# Mutating a minibinder against a PepSY domain-containing protein

The target was a PepSY domain-containing protein from Planctomycetia.

Target sequence: MRAIVAALALAVAVGCGGEKGGKESVPLEQVPANVMTVAKEKLPGVTFDRAWRKKNGEFEVSGKDKKGKIREIDITPDGTVTEIE

Starting binder: SLKAMKLALLKLELNLINMFLKMKQAKLNRVKAARAQAQKDLAAAKKKGDKKAAKKYQQDVNDYSHKIRVLNNLIDDLQDDIVEVQAEIAALQ

Backbone model:
């Protein structure tokens, strides 16, 4: 599934300010259920273990896949995927 | 013809992967710079004995290090994808 990730990434050009701490760690339990459902659907096989709330209102959730690689996905409160890493 | 269409699609895919790779390499560099700044801020907070600031900056460093690992994994995968697509193109020419 090589090309689909590249197309999604084109939508997310604006995030460079967030690298200096534009997000706050939040418990996974505070991530809305619809957001977690989308995260699990888009990254099957990832065991999510941490989350952040970004200043722009997005949630960022992260965990390890079966190979131990750390994956990360950014999702709006209404369930729109804005970035997958 | 089908061959010509498949070749055009593969070349488009290669261009998109290369663009995405460049974007993620640039992001990686920005995150590394942000971590370097947070490390400097952490050291300054420790020297001043400001434990609240030190705790905050340590968390920032940890979060940036996490993102660096995510980006390195992604960049490696994208580089493998480029090699694979290039081989598919070569096989059709």
């Amino acid at each position: 599934m090589r090309a689909i990730v590249a197309a999604l990434a084109l939508a997310v050009a604006v995030g460079c300010g967030g690298e200096k701490g534009g997000k706050e760690s939040v418990p996974l339990e505070q991530v809305p259920a619809n957001v977690m459902t989308v995260a699990k659907e888009k990254l099957p096989g990832v065991t999510f273990d941490r989350a952040w709330r970004k200043k722009n209102g997005e949630f960022e959730v992260s965990g390890k896949d079966k190979k131990g690689k750390i994956r990360e996905i950014d999702i709006t409160p209404d369930g729109t995927v804005t970035e997958i890493e | 013809s089908l061959k010509a269409m498949k070749l055009a699609l593969l070349k488009l895919e290669l261009n998109l992967i290369n663009m995405f790779l460049k974007m993620k390499q640039a992001k990686l560099n920005r995150v590394k710079a942000a971590r370097a700044q947070a490390q400097k801020d952490l050291a300054a907070a420790k020297k001043k004995g400001d434990k609240k600031a030190a705790k905050k900056y340590q968390q920032d460093v940890n979060d940036y290090s996490h993102k660096i690992r995510v980006l390195n994994n992604l960049i490696d995968d994208l580089q493998d994808d480029i090699v694979e697509v290039q081989a598919e193109i070569a096989a059709l020419q």

All structures and binding effects described here were predicted by computation, and none was measured.

## Trial 1: K27V and K67L

Binder Lys27, on helix 1, formed salt bridges with target Glu83 and Glu85, while Lys67, on helix 2, paired with target Glu60, Glu72 and Glu85. Predicted affinity fell sharply when both became hydrophobic. No reliable binding mode emerged, probably because the acidic patch had lost two counter-charges.

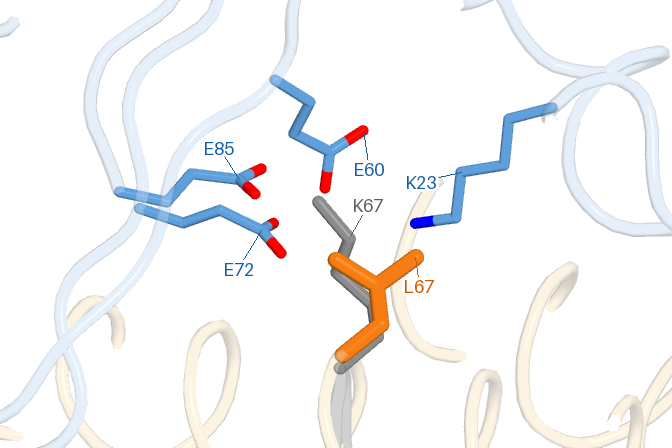
K67L among target Lys23, Glu60, Glu72 and Glu85, with the old side chain gray, the new one orange and target residues blue. Each close-up shows one of several predicted models, with close polar atoms joined by dashes; the discussion ignores those that don't recur across predictions.

## Trial 2: H66D and L74V

On helix 2, binder His66 lay against target Arg50, Trp52 and Ile70 and hydrogen-bonded to Ser62; binder Leu74 touched target Glu85. The variant was predicted to bind far more weakly, and its placement was uncertain. Both replacements were smaller, so lost packing was a plausible cause.

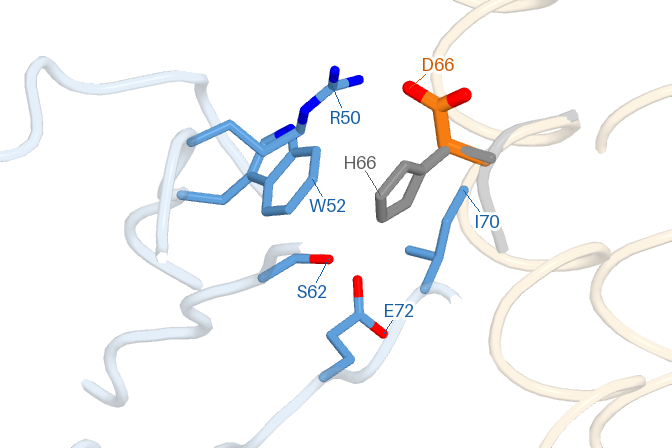
H66D beside target Arg50, Trp52, Ser62 and Ile70.

## Trial 3: L10M and N73D

Binder Leu10, on helix 1, had no consistent partner, while Asn73, on helix 2, rested against target Lys69. Predicted affinity rose, and this variant became the current lead.

Met10 likewise found no lasting contact. Asp73 stayed against target Lys69 and added a hydrogen bond to the target's Ile70 backbone. A carboxylate beside a lysine seemed the likelier contributor, although neither mutation was tested alone. Elsewhere, the binder gained packing with target Met1 and Val5 and lost some with Ala9 and Lys20.

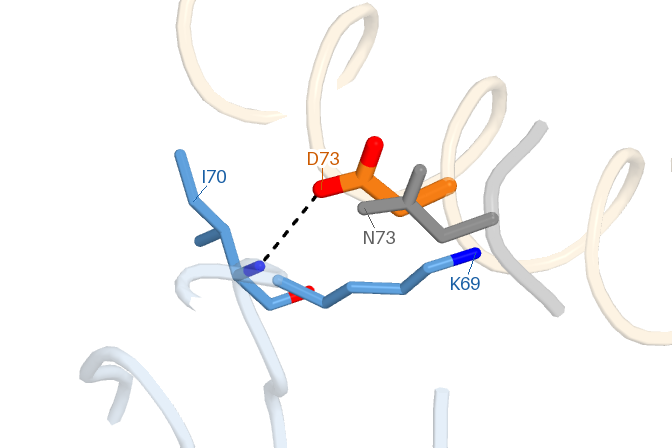
N73D beside target Lys69 and Ile70.

## Trial 4: V31K and V85A

Binder Val31, on helix 1, touched target loop residue Glu19, and Val85, on helix 2, touched target Arg2. These mutations were predicted to weaken binding greatly. The binder sat differently, with Lys31 pairing with target Glu60 and Glu72 and Ala85 hardly reaching Arg2. The extra charge may have favored a poorer, competing arrangement.

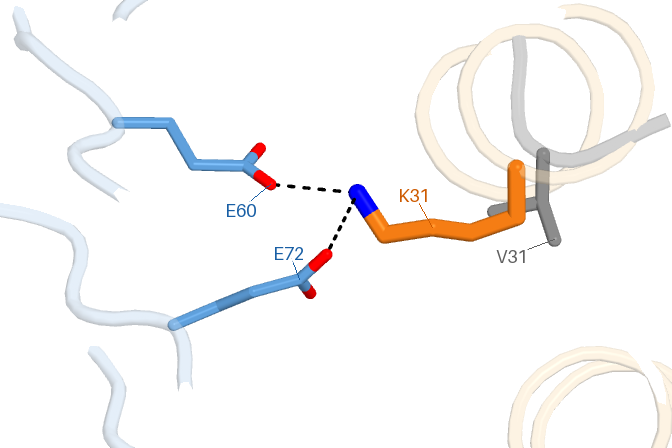
V31K with target Glu60 and Glu72.

## Trial 5: F20L and L78H

Binder Phe20 (helix 1) and Leu78 (helix 2) contacted target Leu8 and Met1, respectively. Predicted affinity decreased steeply, and no convincing complex formed. Polar histidine may have suited the methionine poorly, though its effect could not be separated from that of F20L.

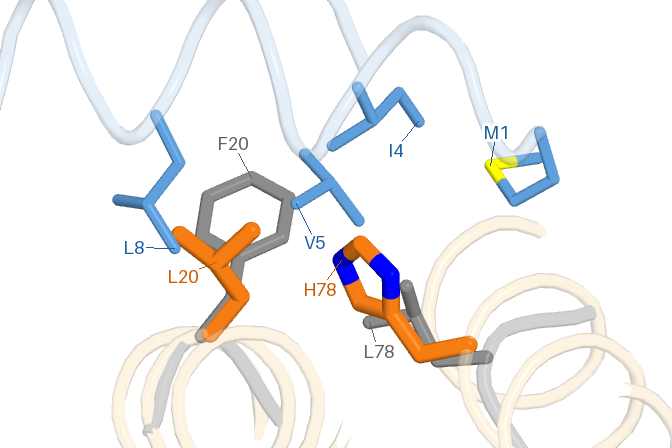
F20L and L78H near target Met1, Ile4, Val5 and Leu8.

## Trial 6: F20L and L74F

Binder Phe20, beside target Leu8, was now changed together with Leu74, which touched target Met1 and Glu85. This pair was predicted to strengthen binding, and it joined L10M and N73D in the current lead.

Leu20 only grazed target Leu8, while Phe74 lay against Glu85 on a target strand. The broader ring may have fitted that surface better, but the contacts did not clearly explain the gain. Because F20L was tolerated here, L78H became the main suspect in trial 5.

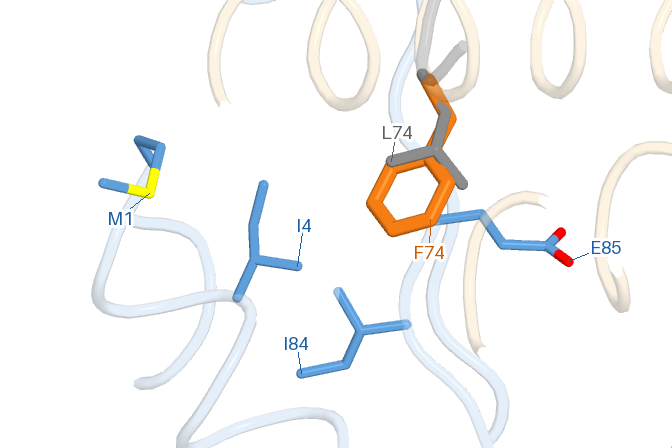
L74F near target Met1, Ile4, Ile84 and Glu85.

## Trial 7: F74L and D81R

On helix 2, binder Phe74 covered target Glu85, and Asp81 touched target Met1. Predicted affinity fell. Leu74 still reached Glu85 and Arg81 met target Ala3, but binder Glu13 lost its salt bridge to target Arg2, and binder Ile17 left target Val5. Either removing the ring or adding positive charge near Arg2 could have been responsible.

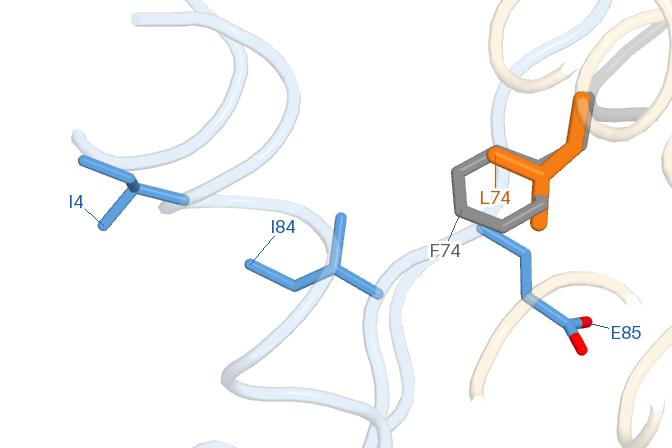
F74L near target Ile4, Ile84 and Glu85.

## Trial 8: A34K and F74Y

Binder Ala34, on helix 1, sat against target Glu19, and Phe74 against target Glu85. The result was a large decrease in predicted affinity, with no dependable pose. Despite its complementary charge, lysine may have crowded the loop, or the tyrosine hydroxyl may have fitted badly.

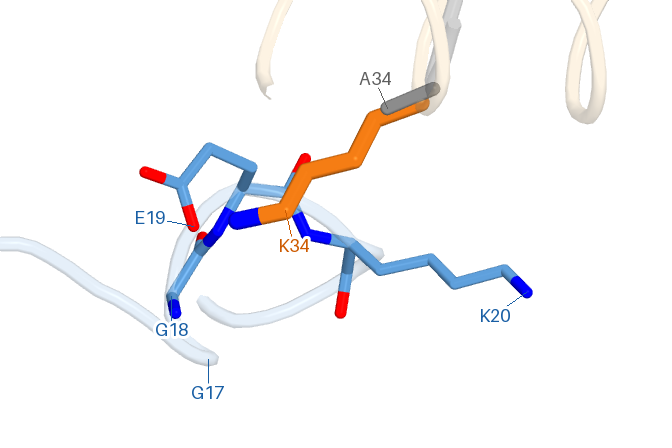
A34K beside target Gly17, Gly18, Glu19 and Lys20.

## Trial 9: K27D and R30Y

Both helix 1 residues made salt bridges, Lys27 to target Glu83 and Glu85 and Arg30 to target Glu19. The mutant was predicted to bind much more weakly and could not be placed reliably. Aspartate probably repelled the glutamates, and tyrosine could not replace arginine's charge.

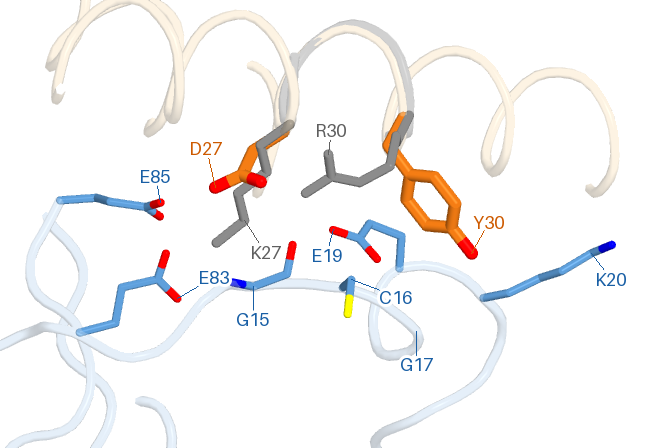
K27D and R30Y near target Glu19, Glu83 and Glu85.

## Trial 10: M10E and D63N

Binder Met10 just brushed target Arg2, while Asp63, on helix 2, contacted and hydrogen-bonded to target Trp52. Predicted affinity was essentially unchanged, so neither mutation was kept.

Glu10 formed a salt bridge with Arg2, and Asn63 preserved the Trp52 interactions while reaching target Lys23. Packing lost at target Met1 and Val5 may have offset these additions.

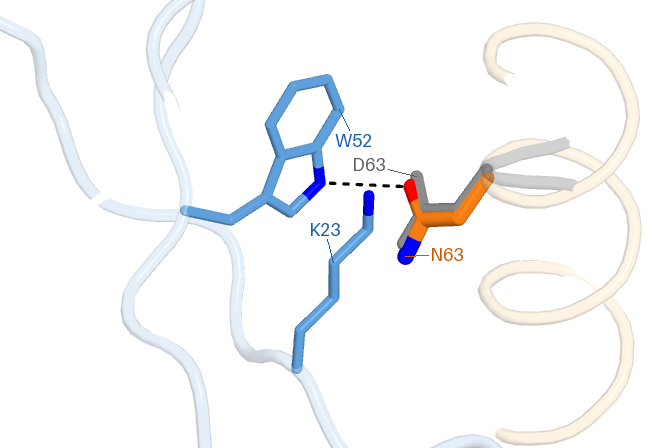
D63N beside target Lys23 and Trp52.

## Trial 11: L20F and H66N

Binder Leu20 made slight contact with target Leu8, whereas His66 nestled among target Arg50, Trp52 and Ile70 and hydrogen-bonded to Ser62. Predicted affinity fell a long way, leaving the pose unresolved. Since earlier leads had carried Phe20, losing the histidine ring was the likelier cause.

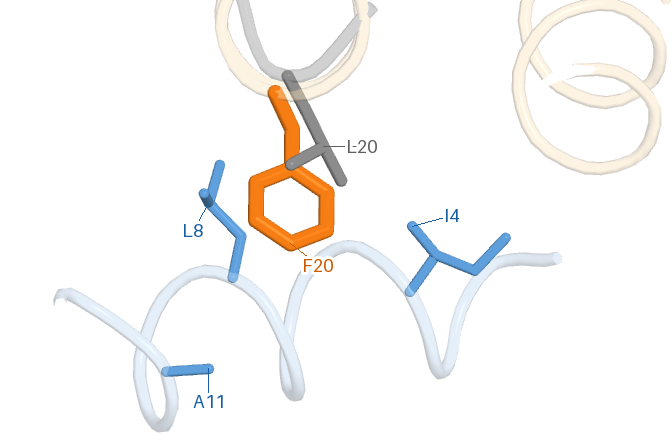
L20F near target Ile4, Leu8 and Ala11.

## Trial 12: K27H and R69M

Binder Lys27 bridged target Glu83 and Glu85; Arg69, on helix 2, touched target Ile70 near the similarly charged target Lys64. Together the mutations were predicted to weaken binding.

Met69 retained the Ile70 contact, but His27 traded both salt bridges for a hydrogen bond to target Glu19, against which binder Arg30 no longer packed. Those losses apparently outweighed any relief from repulsion.

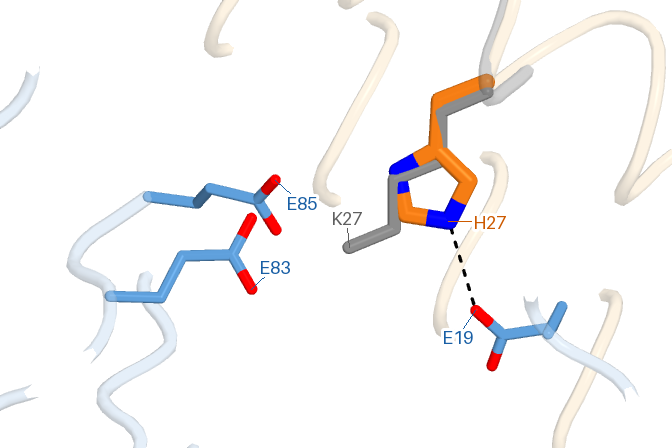
K27H with target Glu19, Glu83 and Glu85.

## Trial 13: R69K and F74V

Binder Arg69 and Phe74 leaned on target Ile70 and Glu85, respectively. Predicted affinity decreased greatly, and the complex was poorly defined. Charge was conserved, which suggested that the smaller side chains provided too little packing.

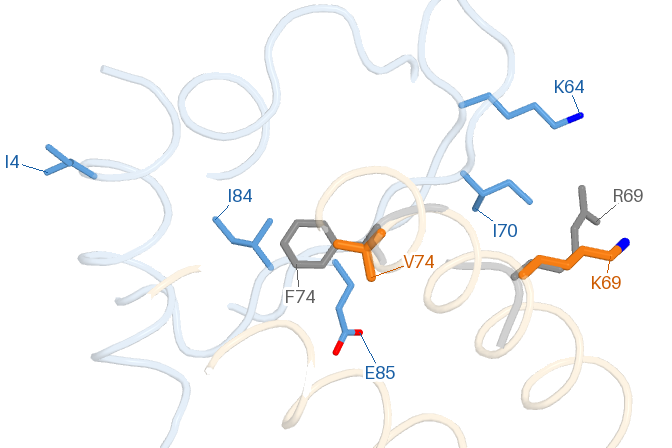
R69K and F74V near target Lys64, Ile70, Ile84 and Glu85.

## Trial 14: Y64L and H66D

On helix 2, binder Tyr64 lay along target Glu19 and Lys20, hydrogen-bonding to the Glu19 backbone, while His66 occupied the site beside target Trp52. The variant was predicted to bind far more weakly, with no settled orientation. Leucine lacked the hydrogen-bonding hydroxyl, and the recurrence of H66D in a large loss again implicated the histidine.

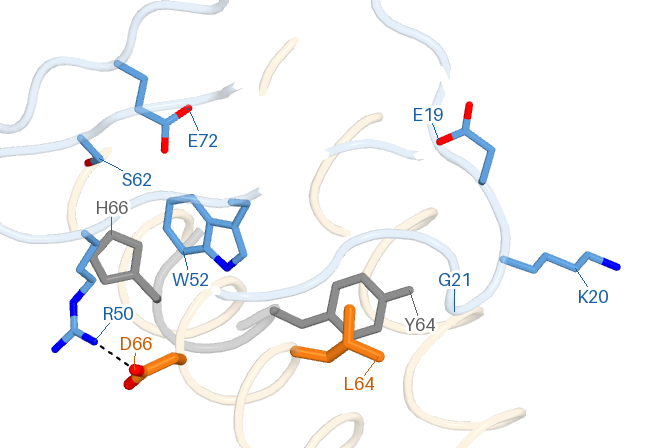
Y64L and H66D near target Glu19, Lys20, Arg50, Trp52 and Ser62.

## Trial 15: K27R and F74M

Binder Lys27 and Phe74 converged on target Glu85, with the lysine also reaching Glu83. Predicted affinity fell steeply, and no trustworthy pose remained to explain why. Arginine may have had unsuitable geometry despite its charge, or flexible methionine may have substituted poorly for the ring.

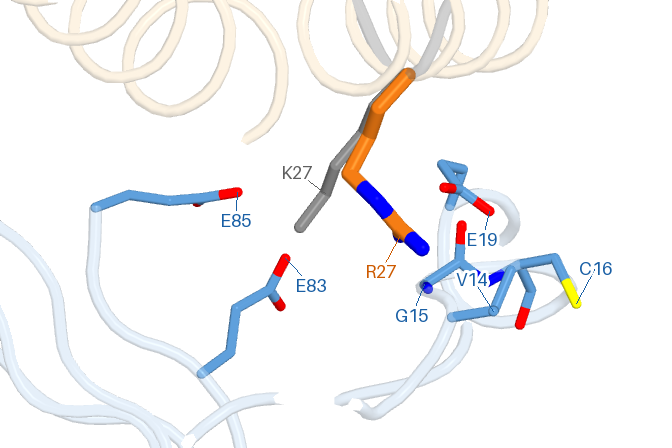
K27R near target Cys16, Glu19, Glu83 and Glu85.

## Trial 16: Q37H and F74W

Binder Gln37, on helix 1, skimmed target Lys20, and Phe74 rested on target Glu85. These changes were predicted to weaken binding severely, leaving the binder's position in doubt. Tryptophan was perhaps too bulky, although a contribution from His37 could not be excluded.

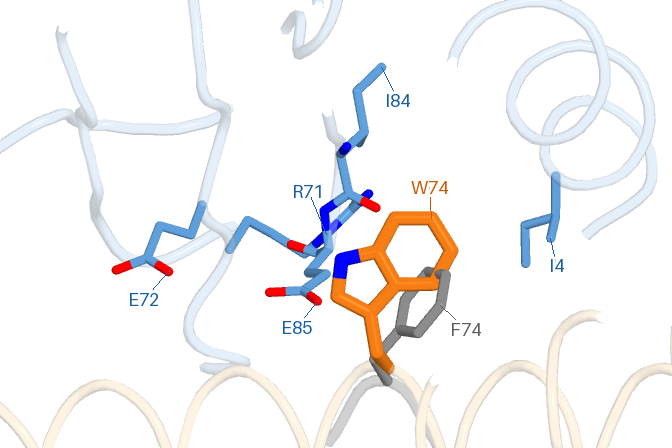
F74W near target Ile4, Arg71, Glu72, Ile84 and Glu85.

## The best design and what the target wants

The best design came from trial 6. It carried L10M, F20L, N73D and L74F and was predicted to bind far more tightly than the starting binder.

Final sequence: SLKAMKLALMKLELNLINMLLKMKQAKLNRVKAARAQAQKDLAAAKKKGDKKAAKKYQQDVNDYSHKIRVLNDFIDDLQDDIVEVQAEIAALQ

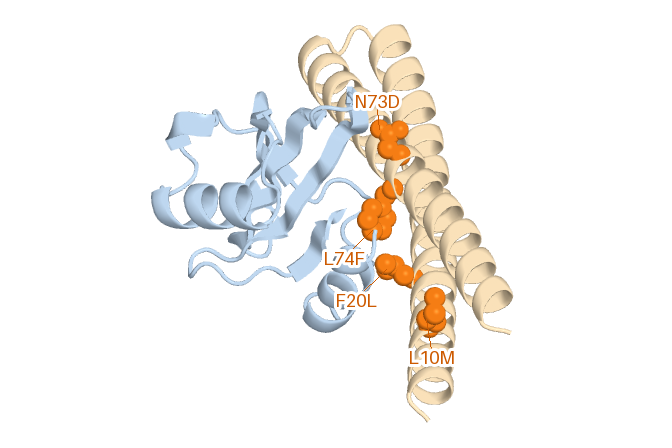
The final complex, with the target pale blue, the binder pale orange and the mutated side chains as orange spheres.

The predictions favored binder lysines at 24, 27 and 67, facing the acidic patch of target Glu60, Glu72, Glu83 and Glu85. Acidic binder residues suited the basic sites, with Asp73 and Asp77 beside target Lys69, and Glu13 and Glu88 beside target Arg2.

For packing, they favored binder His66 and a hydrogen-bonding residue at 63 against target Trp52, with binder Val70 and Phe74 against target Glu85. Binder Arg30, Val31, Ala34 and Tyr64 held the target's Glu19 loop.

The predictions argued against replacing binder Lys27, His66 or Phe74, even conservatively, and against lysine at 31 or 34. Because mutations always came in pairs, these preferences were inferences, best supported where several different substitutions pointed the same way.